# Editing a nanobody against a muconolactone isomerase domain protein

The target was a muconolactone isomerase domain-containing protein from Chloroflexota, and the sequence used may be just one domain of it. The binding site spanned helices, a strand and nearby loops, mixing acidic side chains with hydrophobic patches.

Target sequence: MLYLVITTPLPGKPSEAQSDRQELWKWAAPLMDRGIIRDRYMYAKVGRGRMALFDVSSNEELHGYLSQWLEFVPAEMQVIPLMDSQAMMDYLASPTT

Starting nanobody: EVQLQASGGGLVQAGGSLRLSCAASGSSYDRITMAWYRQSPGKERELVAKSLTIRPIYADSVKGRFTISNDAAKNTVDLQMNSLKPEDTAVYYCNAHYHSWSGNTIRAGEVWGQGTQVTVSS

A model of the two together, with the target as the first chain:
């Protein structure tokens, strides 16, 4: 299951946040290698935020990963479930009774 | 709103020990993460230790000497500081950040405690 996660970290001094960001990257690297966090780079909003695609087996798995992320860096997050566009096209093309 | 109450601190001789404690109270969050920072005169505030579910994080300068522990039932985080050095002299700050889920949105907050002075004499 694919989820788009959009994050906006809370405001803070860069010097206070540098260690936390480094630890977040160390945490994320094996997840990217395993394909749980998809795309080579987490996308950045202008100035502060990121977008990441999560490929997980369940909502509970996603909740676990995001809860861990938030221990490193406090952030606002929006979670957007993604639907396979081919599955939607197949549905729209199917005969109706 | 989350509130922090810190205790401990004071004057100790080099080689001695101190224990800092911080308690979080207040309303509605799903998870809270607590940490200790410190600030020496003329320097920026730096992370000392953070209590993560996976593992604690420590600054290199305190590794092996300081231990962070939490008690989730009491929402407290303690910092045991052993083998103290004059370089550990600083104002120590408890920090908490918290989040809660609301549907597909996560809201977050952060709060700082009042600083407590730790002075290590030679």

Numbering runs sequentially along each chain and follows no antibody scheme. All structures and outcomes here came from computational prediction, not measurement, and real binding may differ.

At the start, the nanobody's CDR1 and CDR2 gathered around target Glu71 and Phe72, while its framework reached target Glu16 and Asp20. CDR3 lay across the helix bearing target His63 and paired with the backbone of target Met77 and Val79. Each step edited the best design so far, called the working design.

## Step 1: W101I/R107K/G109T

Predicted affinity after these CDR3 edits fell sharply relative to the working design. Binder Trp101 had hydrogen-bonded to target His63 and rested against His63, Leu66 and Val79, whereas the smaller isoleucine only grazed His63. Binder Lys107 settled against target Glu76, and Thr109 found no stable partner. Uncovering the hydrophobic patch may have hurt, though the edits were not tested separately.

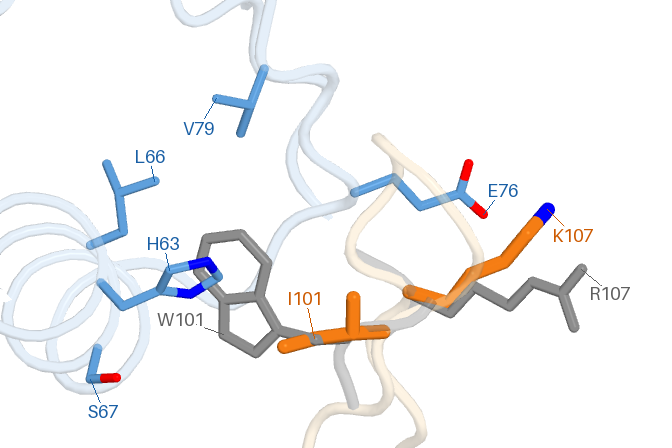
W101I and R107K near target His63, Leu66, Val79 and Glu76, with old side chains in gray, new ones in orange and target residues in blue. In every panel, a dashed line is a polar contact in that particular model; the description keeps to bonds found in a majority of the models.

## Step 2: I57E/R107Y/E110Y

This combination pushed predicted binding downward. In CDR2, Ile57 had leaned on target Glu23 and Phe72. Glutamate gave up that packing and brought a negative charge near Glu23, a plausible source of repulsion. Neither CDR3 tyrosine made more than glancing contact.

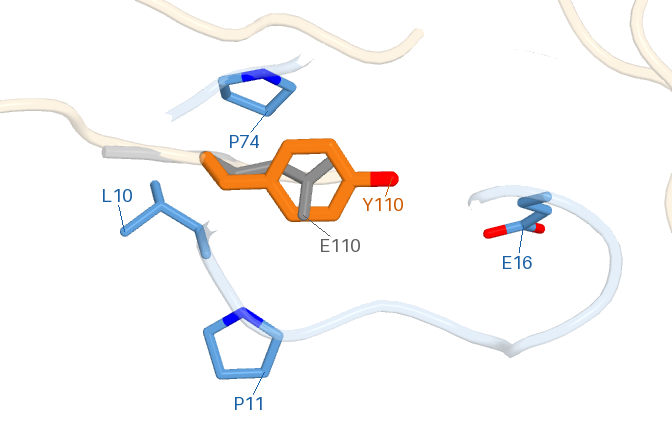
E110Y beside target Leu10, Pro11, Glu16 and Pro74.

## Step 3: E110R

Consider E110R alone: it raised modelled affinity and was carried forward. The glutamate in CDR3 had only brushed the target. Arginine lay against target Leu10 and hydrogen-bonded to the backbone of Pro11. Its long stem and hydrogen-donating tip probably suited a loop offering both a greasy side chain and a backbone carbonyl.

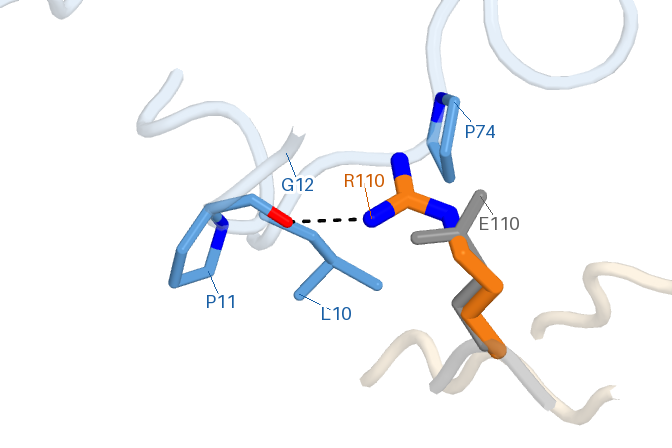
E110R next to target Leu10, Pro11, Gly12 and Pro74.

## Step 4: T53G/W101R/R107S

With these edits, the nanobody was predicted to bind far worse, and no reliable complex emerged. In CDR2, Thr53 had held target Glu71 through backbone and side-chain hydrogen bonds, and glycine has no side chain to offer. Binder Trp101's ring and Arg107, near target Glu76, went too, so the cause remained open.

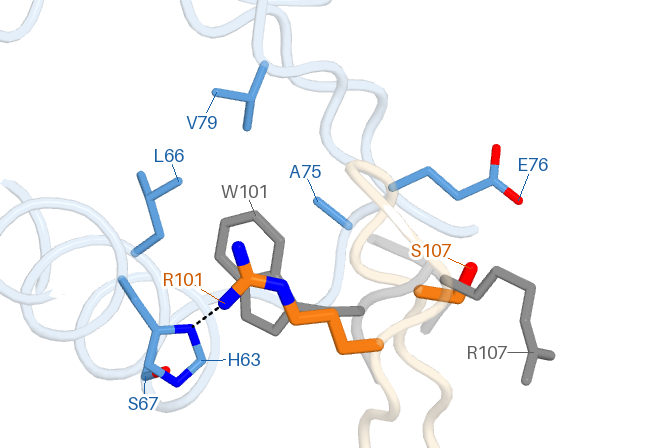
W101R and R107S with target His63, Leu66, Val79 and Glu76.

## Step 5: K50H

Against the working design, K50H came out worse in predicted binding. Lys50, in CDR2, had formed a salt bridge with target Asp20 and a hydrogen bond to the backbone of target Phe72. Histidine managed only a hydrogen bond to Asp20, and binder Arg55 lost its salt bridge to target Glu23. A shorter, mostly neutral side chain seemed a poorer match for this acidic spot.

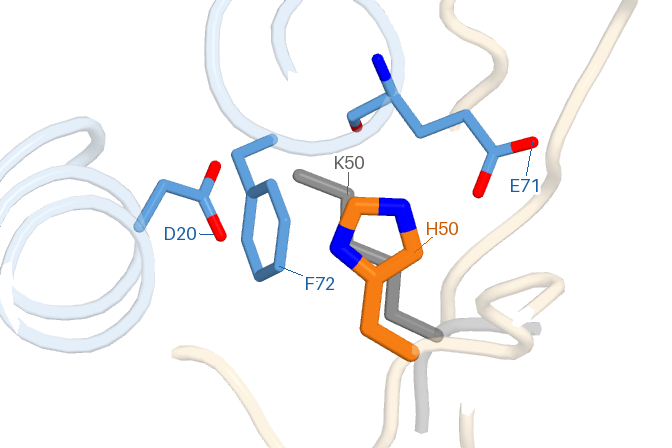
K50H among target Asp20, Glu71 and Phe72.

## Step 6: L52R

Computed affinity decreased following L52R. This CDR2 leucine had nestled against target Glu71 and Phe72, but arginine kept only Phe72. Binder Arg55 and Ile57 also let go of target Glu23. Despite the acids nearby, the position apparently suited compact packing better than added positive charge.

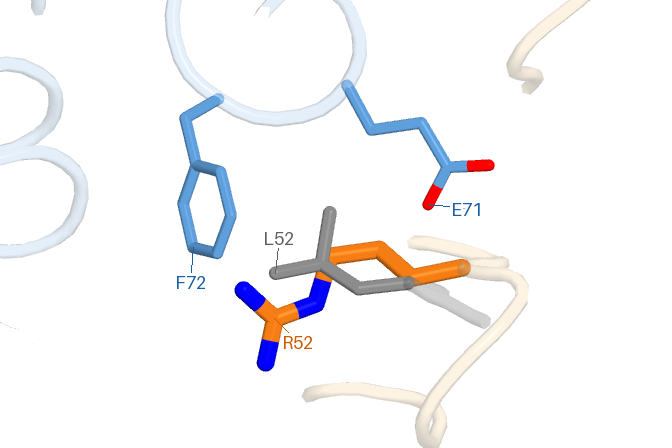
L52R beside target Glu71 and Phe72.

## Step 7: T33P/R55S/W101N

These edits drove predicted binding far downward, leaving no dependable pose. Binder Thr33 in CDR1 had touched target Glu71, Arg55 had paired with target Glu23, and Trp101 had covered target Leu66 and Val79. Proline can distort a backbone, and the other replacements shed charge and bulk. Any of these could have mattered.

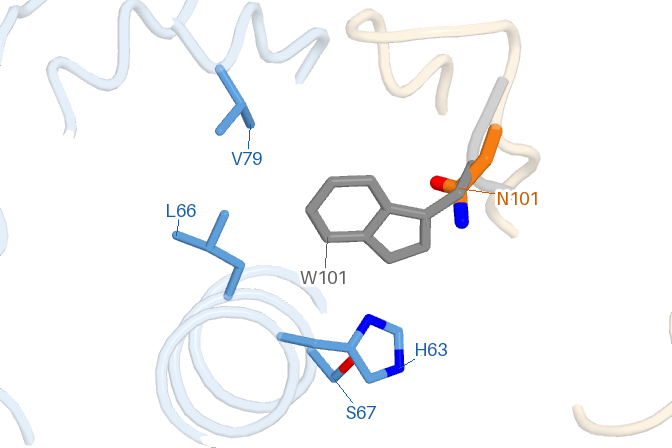
W101N near target His63, Leu66, Ser67 and Val79.

## Step 8: H97Y/W101F/R110S

This CDR3 trio lowered modelled affinity by a wide margin. Binder Tyr97 still met target Pro74 but lacked histidine's hydrogen bond to the backbone of target Glu71. Phe101 reached only target His63, and Ser110 gave up the hold on target Leu10 and Pro11. The losses along the loop may have added up.

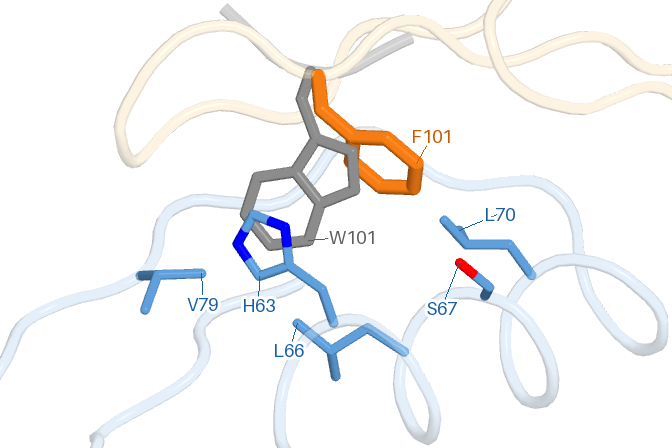
W101F with target His63, Leu66, Leu70 and Val79.

## Step 9: G109K

With G109K, the nanobody was expected to bind about as well as before, and the edit was not kept. Glycine and lysine alike only skimmed target Leu10, suggesting that this CDR3 position had room for a long side chain but little use for one.

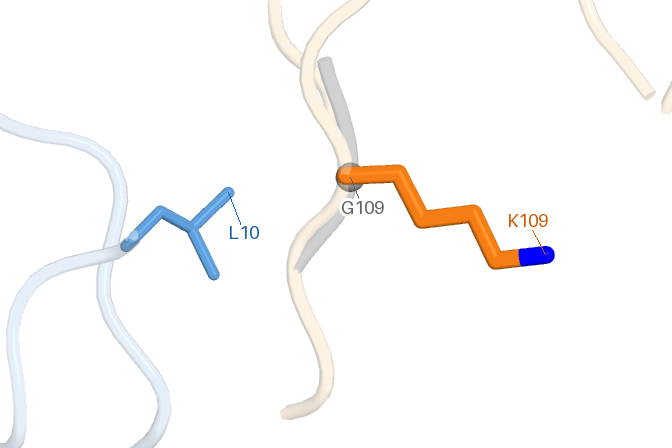
G109K near target Leu10.

## Step 10: R55Y/W101R/I106Y

Compared with the working design, this set came out better in predicted binding, and all three edits were kept. In CDR3, Tyr106 preserved isoleucine's packing on target Leu66, Leu70 and Met77, along with the backbone bond to Met77. It also reached target Val79 and packed against and hydrogen-bonded to His63, much as binder Trp101 had done. Arg101 touched only His63.

Tyrosine thus seemed to take over tryptophan's job, which may explain why W101R fared differently than in step 4. In CDR2, Tyr55 traded the salt bridge with target Glu23 for faint contact with Trp27 and Phe72. No edit could be credited individually.

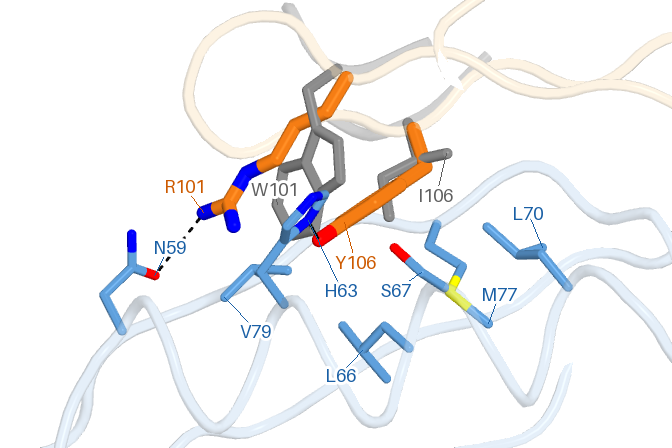
I106Y and W101R around target Asn59, His63, Leu66, Leu70, Met77 and Val79.

## Step 11: I54V/A108S/G109A

Predicted affinity increased following these edits, and they joined the working design. In CDR3, Ser108 retained alanine's contact with target Pro74 and Ala75, touched Leu10 and hydrogen-bonded to the Ala75 backbone. A small hydroxyl suits such an exposed backbone, though it was not tested alone. Binder Val54 met target Gln68 and Phe72 as isoleucine had, Ala109 stayed peripheral, and Tyr55 settled onto target Phe72.

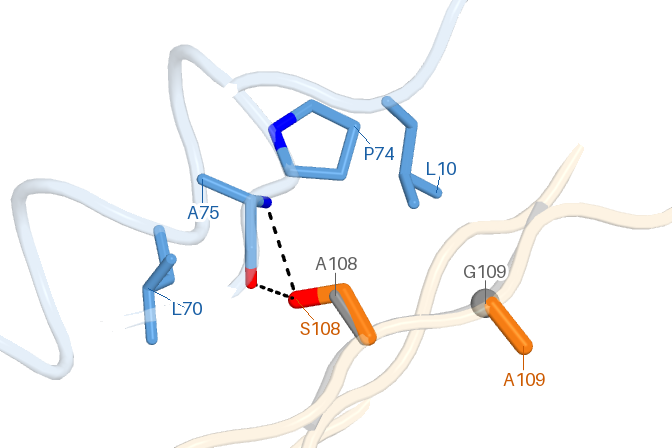
A108S and G109A beside target Leu10, Pro74 and Ala75.

## Step 12: R31K/T53D/N104K

This trio sent predicted binding steeply downward, with no trustworthy pose. Binder Arg31 had formed a salt bridge with target Glu71, Thr53 had hydrogen-bonded to it, and Asn104 had paired with the backbone of target Val79. Aspartate would put one acid against another at Glu71, a plausible but unconfirmed cause.

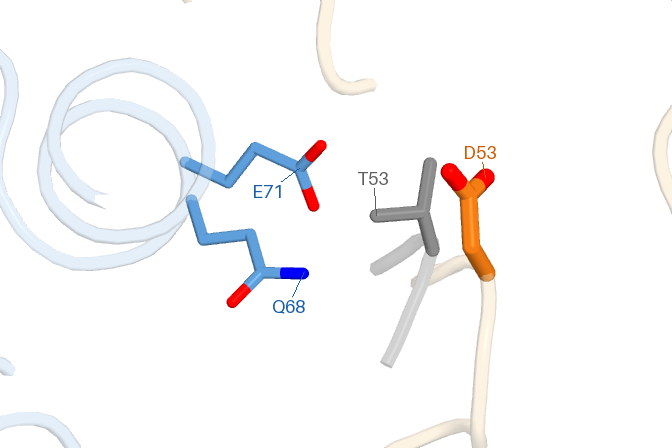
T53D laid onto the earlier design's pose, near target Gln68 and Glu71.

## Step 13: R101H/Y106K/R110N

Here modelled affinity was greatly lowered, and the complex could not be placed reliably. Lysine would put a charge where binder Tyr106 had covered target Leu66, Leu70 and Val79. The shorter His101 and Asn110 might also have fallen short of their predecessors' hydrogen-bond partners, target Asn59 and Pro11 respectively.

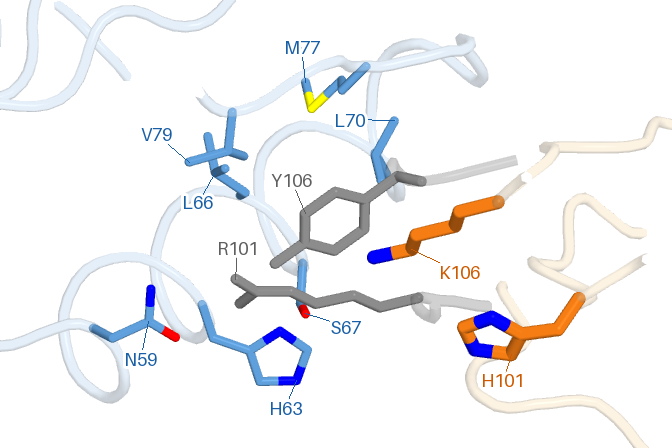
Y106K and R101H laid onto the earlier design's pose, around target Asn59, His63, Leu66, Leu70 and Val79.

## Step 14: T53S/R101W/Y106I

As for this set, the nanobody was predicted to bind worse. Binder Trp101 and Ile106 resumed their original contacts, while the hydrogen bonds from binder Arg101 to target Asn59 and binder Thr105 to target Gln78 vanished. Ser53 kept its hydrogen bonds to target Glu71 but, lacking threonine's methyl group, no longer packed against it. Either region could have been responsible.

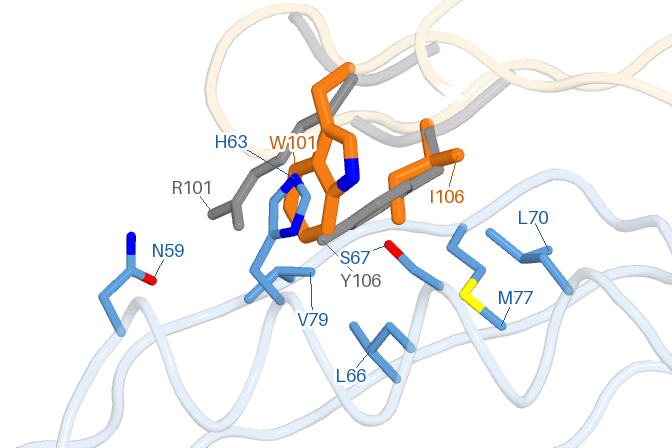
Y106I and R101W with target Asn59, His63, Leu66, Met77 and Val79.

## Step 15: R107N

Set against the working design, R107N came out far worse in predicted binding, with no credible pose. Binder Arg107, once a marginal contact, had by now formed a salt bridge with target Glu76. Short, neutral asparagine cannot make one, which probably contributed.

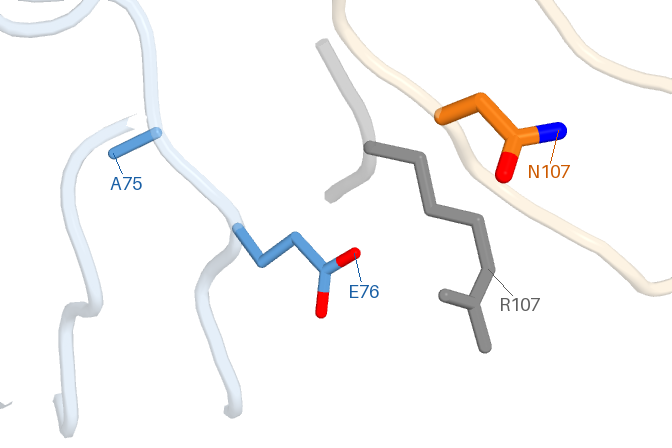
R107N laid onto the earlier design's pose, beside target Ala75 and Glu76.

## Step 16: T53N/S108M/A109V

Computed affinity dropped heavily following these edits, and the binding geometry became uncertain. Methionine lacks the hydroxyl of binder Ser108 and may have crowded target Pro74 and Ala75. Asn53 could have disturbed the hold on target Glu71, while Val109 replaced a residue that hardly met the target.

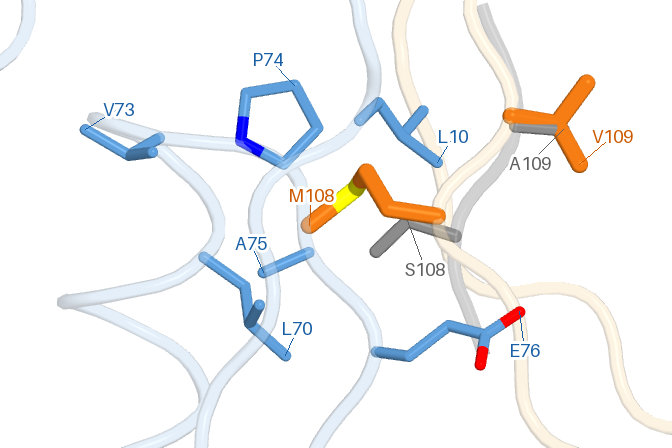
S108M and A109V laid onto the earlier design's pose, near target Leu10, Pro74 and Ala75.

## Step 17: T105I/S108A/R110S

These CDR3 edits pushed predicted binding a long way down. Each removed a hydrogen bond: binder Ile105 to target Gln78, Ala108 to target Ala75, and Ser110 to target Pro11. Binder His97 also lost its bonds to the backbone of target Leu70 and Glu71, suggesting a wider loosening of the loop.

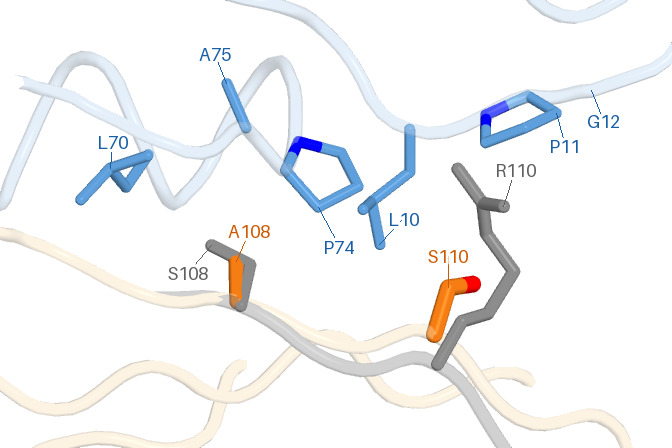
S108A and R110S with target Leu10, Pro11, Pro74 and Ala75.

## Step 18: R101W

Consider R101W on its own: it lowered modelled affinity sharply. Binder Arg101's hydrogen bond to target Asn59 disappeared, as did binder Thr105's to target Gln78. Tryptophan touched target His63 but did not regain Leu66 or Val79, perhaps because binder Tyr106 occupied that patch. This would fit the milder loss in step 14, where position 106 was isoleucine.

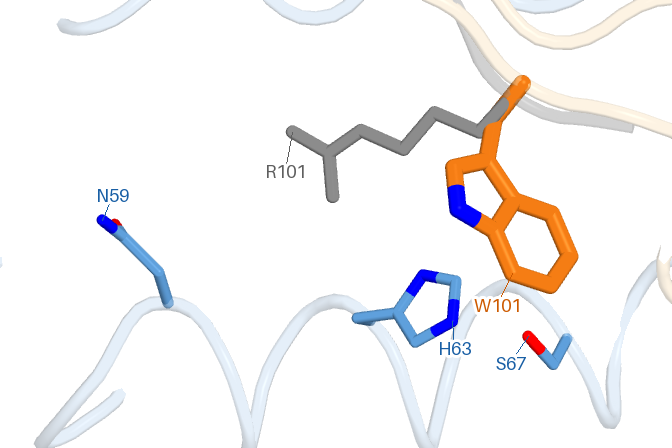
R101W near target Asn59, His63 and Ser67.

## The final design

The best design came from step 11 and carried I54V/R55Y/W101R/I106Y/A108S/G109A/E110R. It was predicted to bind far better than the starting nanobody, with a confidently modelled interface.

Final nanobody: EVQLQASGGGLVQAGGSLRLSCAASGSSYDRITMAWYRQSPGKERELVAKSLTVYPIYADSVKGRFTISNDAAKNTVDLQMNSLKPEDTAVYYCNAHYHSRSGNTYRSARVWGQGTQVTVSS

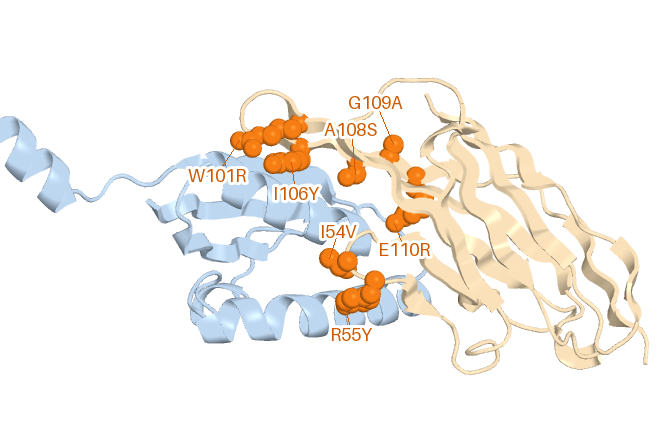
The whole final complex, with the target in pale blue, the binder in pale orange and side chains that differ from the start as orange spheres.

## What this target wants

The predictions favored positive charges facing the target's acids. Single edits supported binder Lys50 at target Asp20 and Arg107 at target Glu76. Binder Arg31 and Arg45 paired with target Glu71 and Glu16, though neither was tested alone. Around target Glu71 and Phe72, the models preferred compact packing from binder Leu52, alongside hydrogen bonds from Thr53 and His97.

In CDR3, they favored one large aromatic over target Leu66 and Val79, best supplied by binder Tyr106 with Arg101 beside it, and backbone pairing through positions 104 and 106. Binder Arg110 suited target Leu10 and Pro11. Small hydroxyl side chains at binder positions 105 and 108 looked useful, on evidence from combined edits only.

The predictions argued against arginine at binder position 52, histidine at 50, asparagine at 107 and tryptophan at 101 alongside Tyr106. More tentatively, they discouraged acids facing target Glu23 or Glu71, and bulk at binder position 108.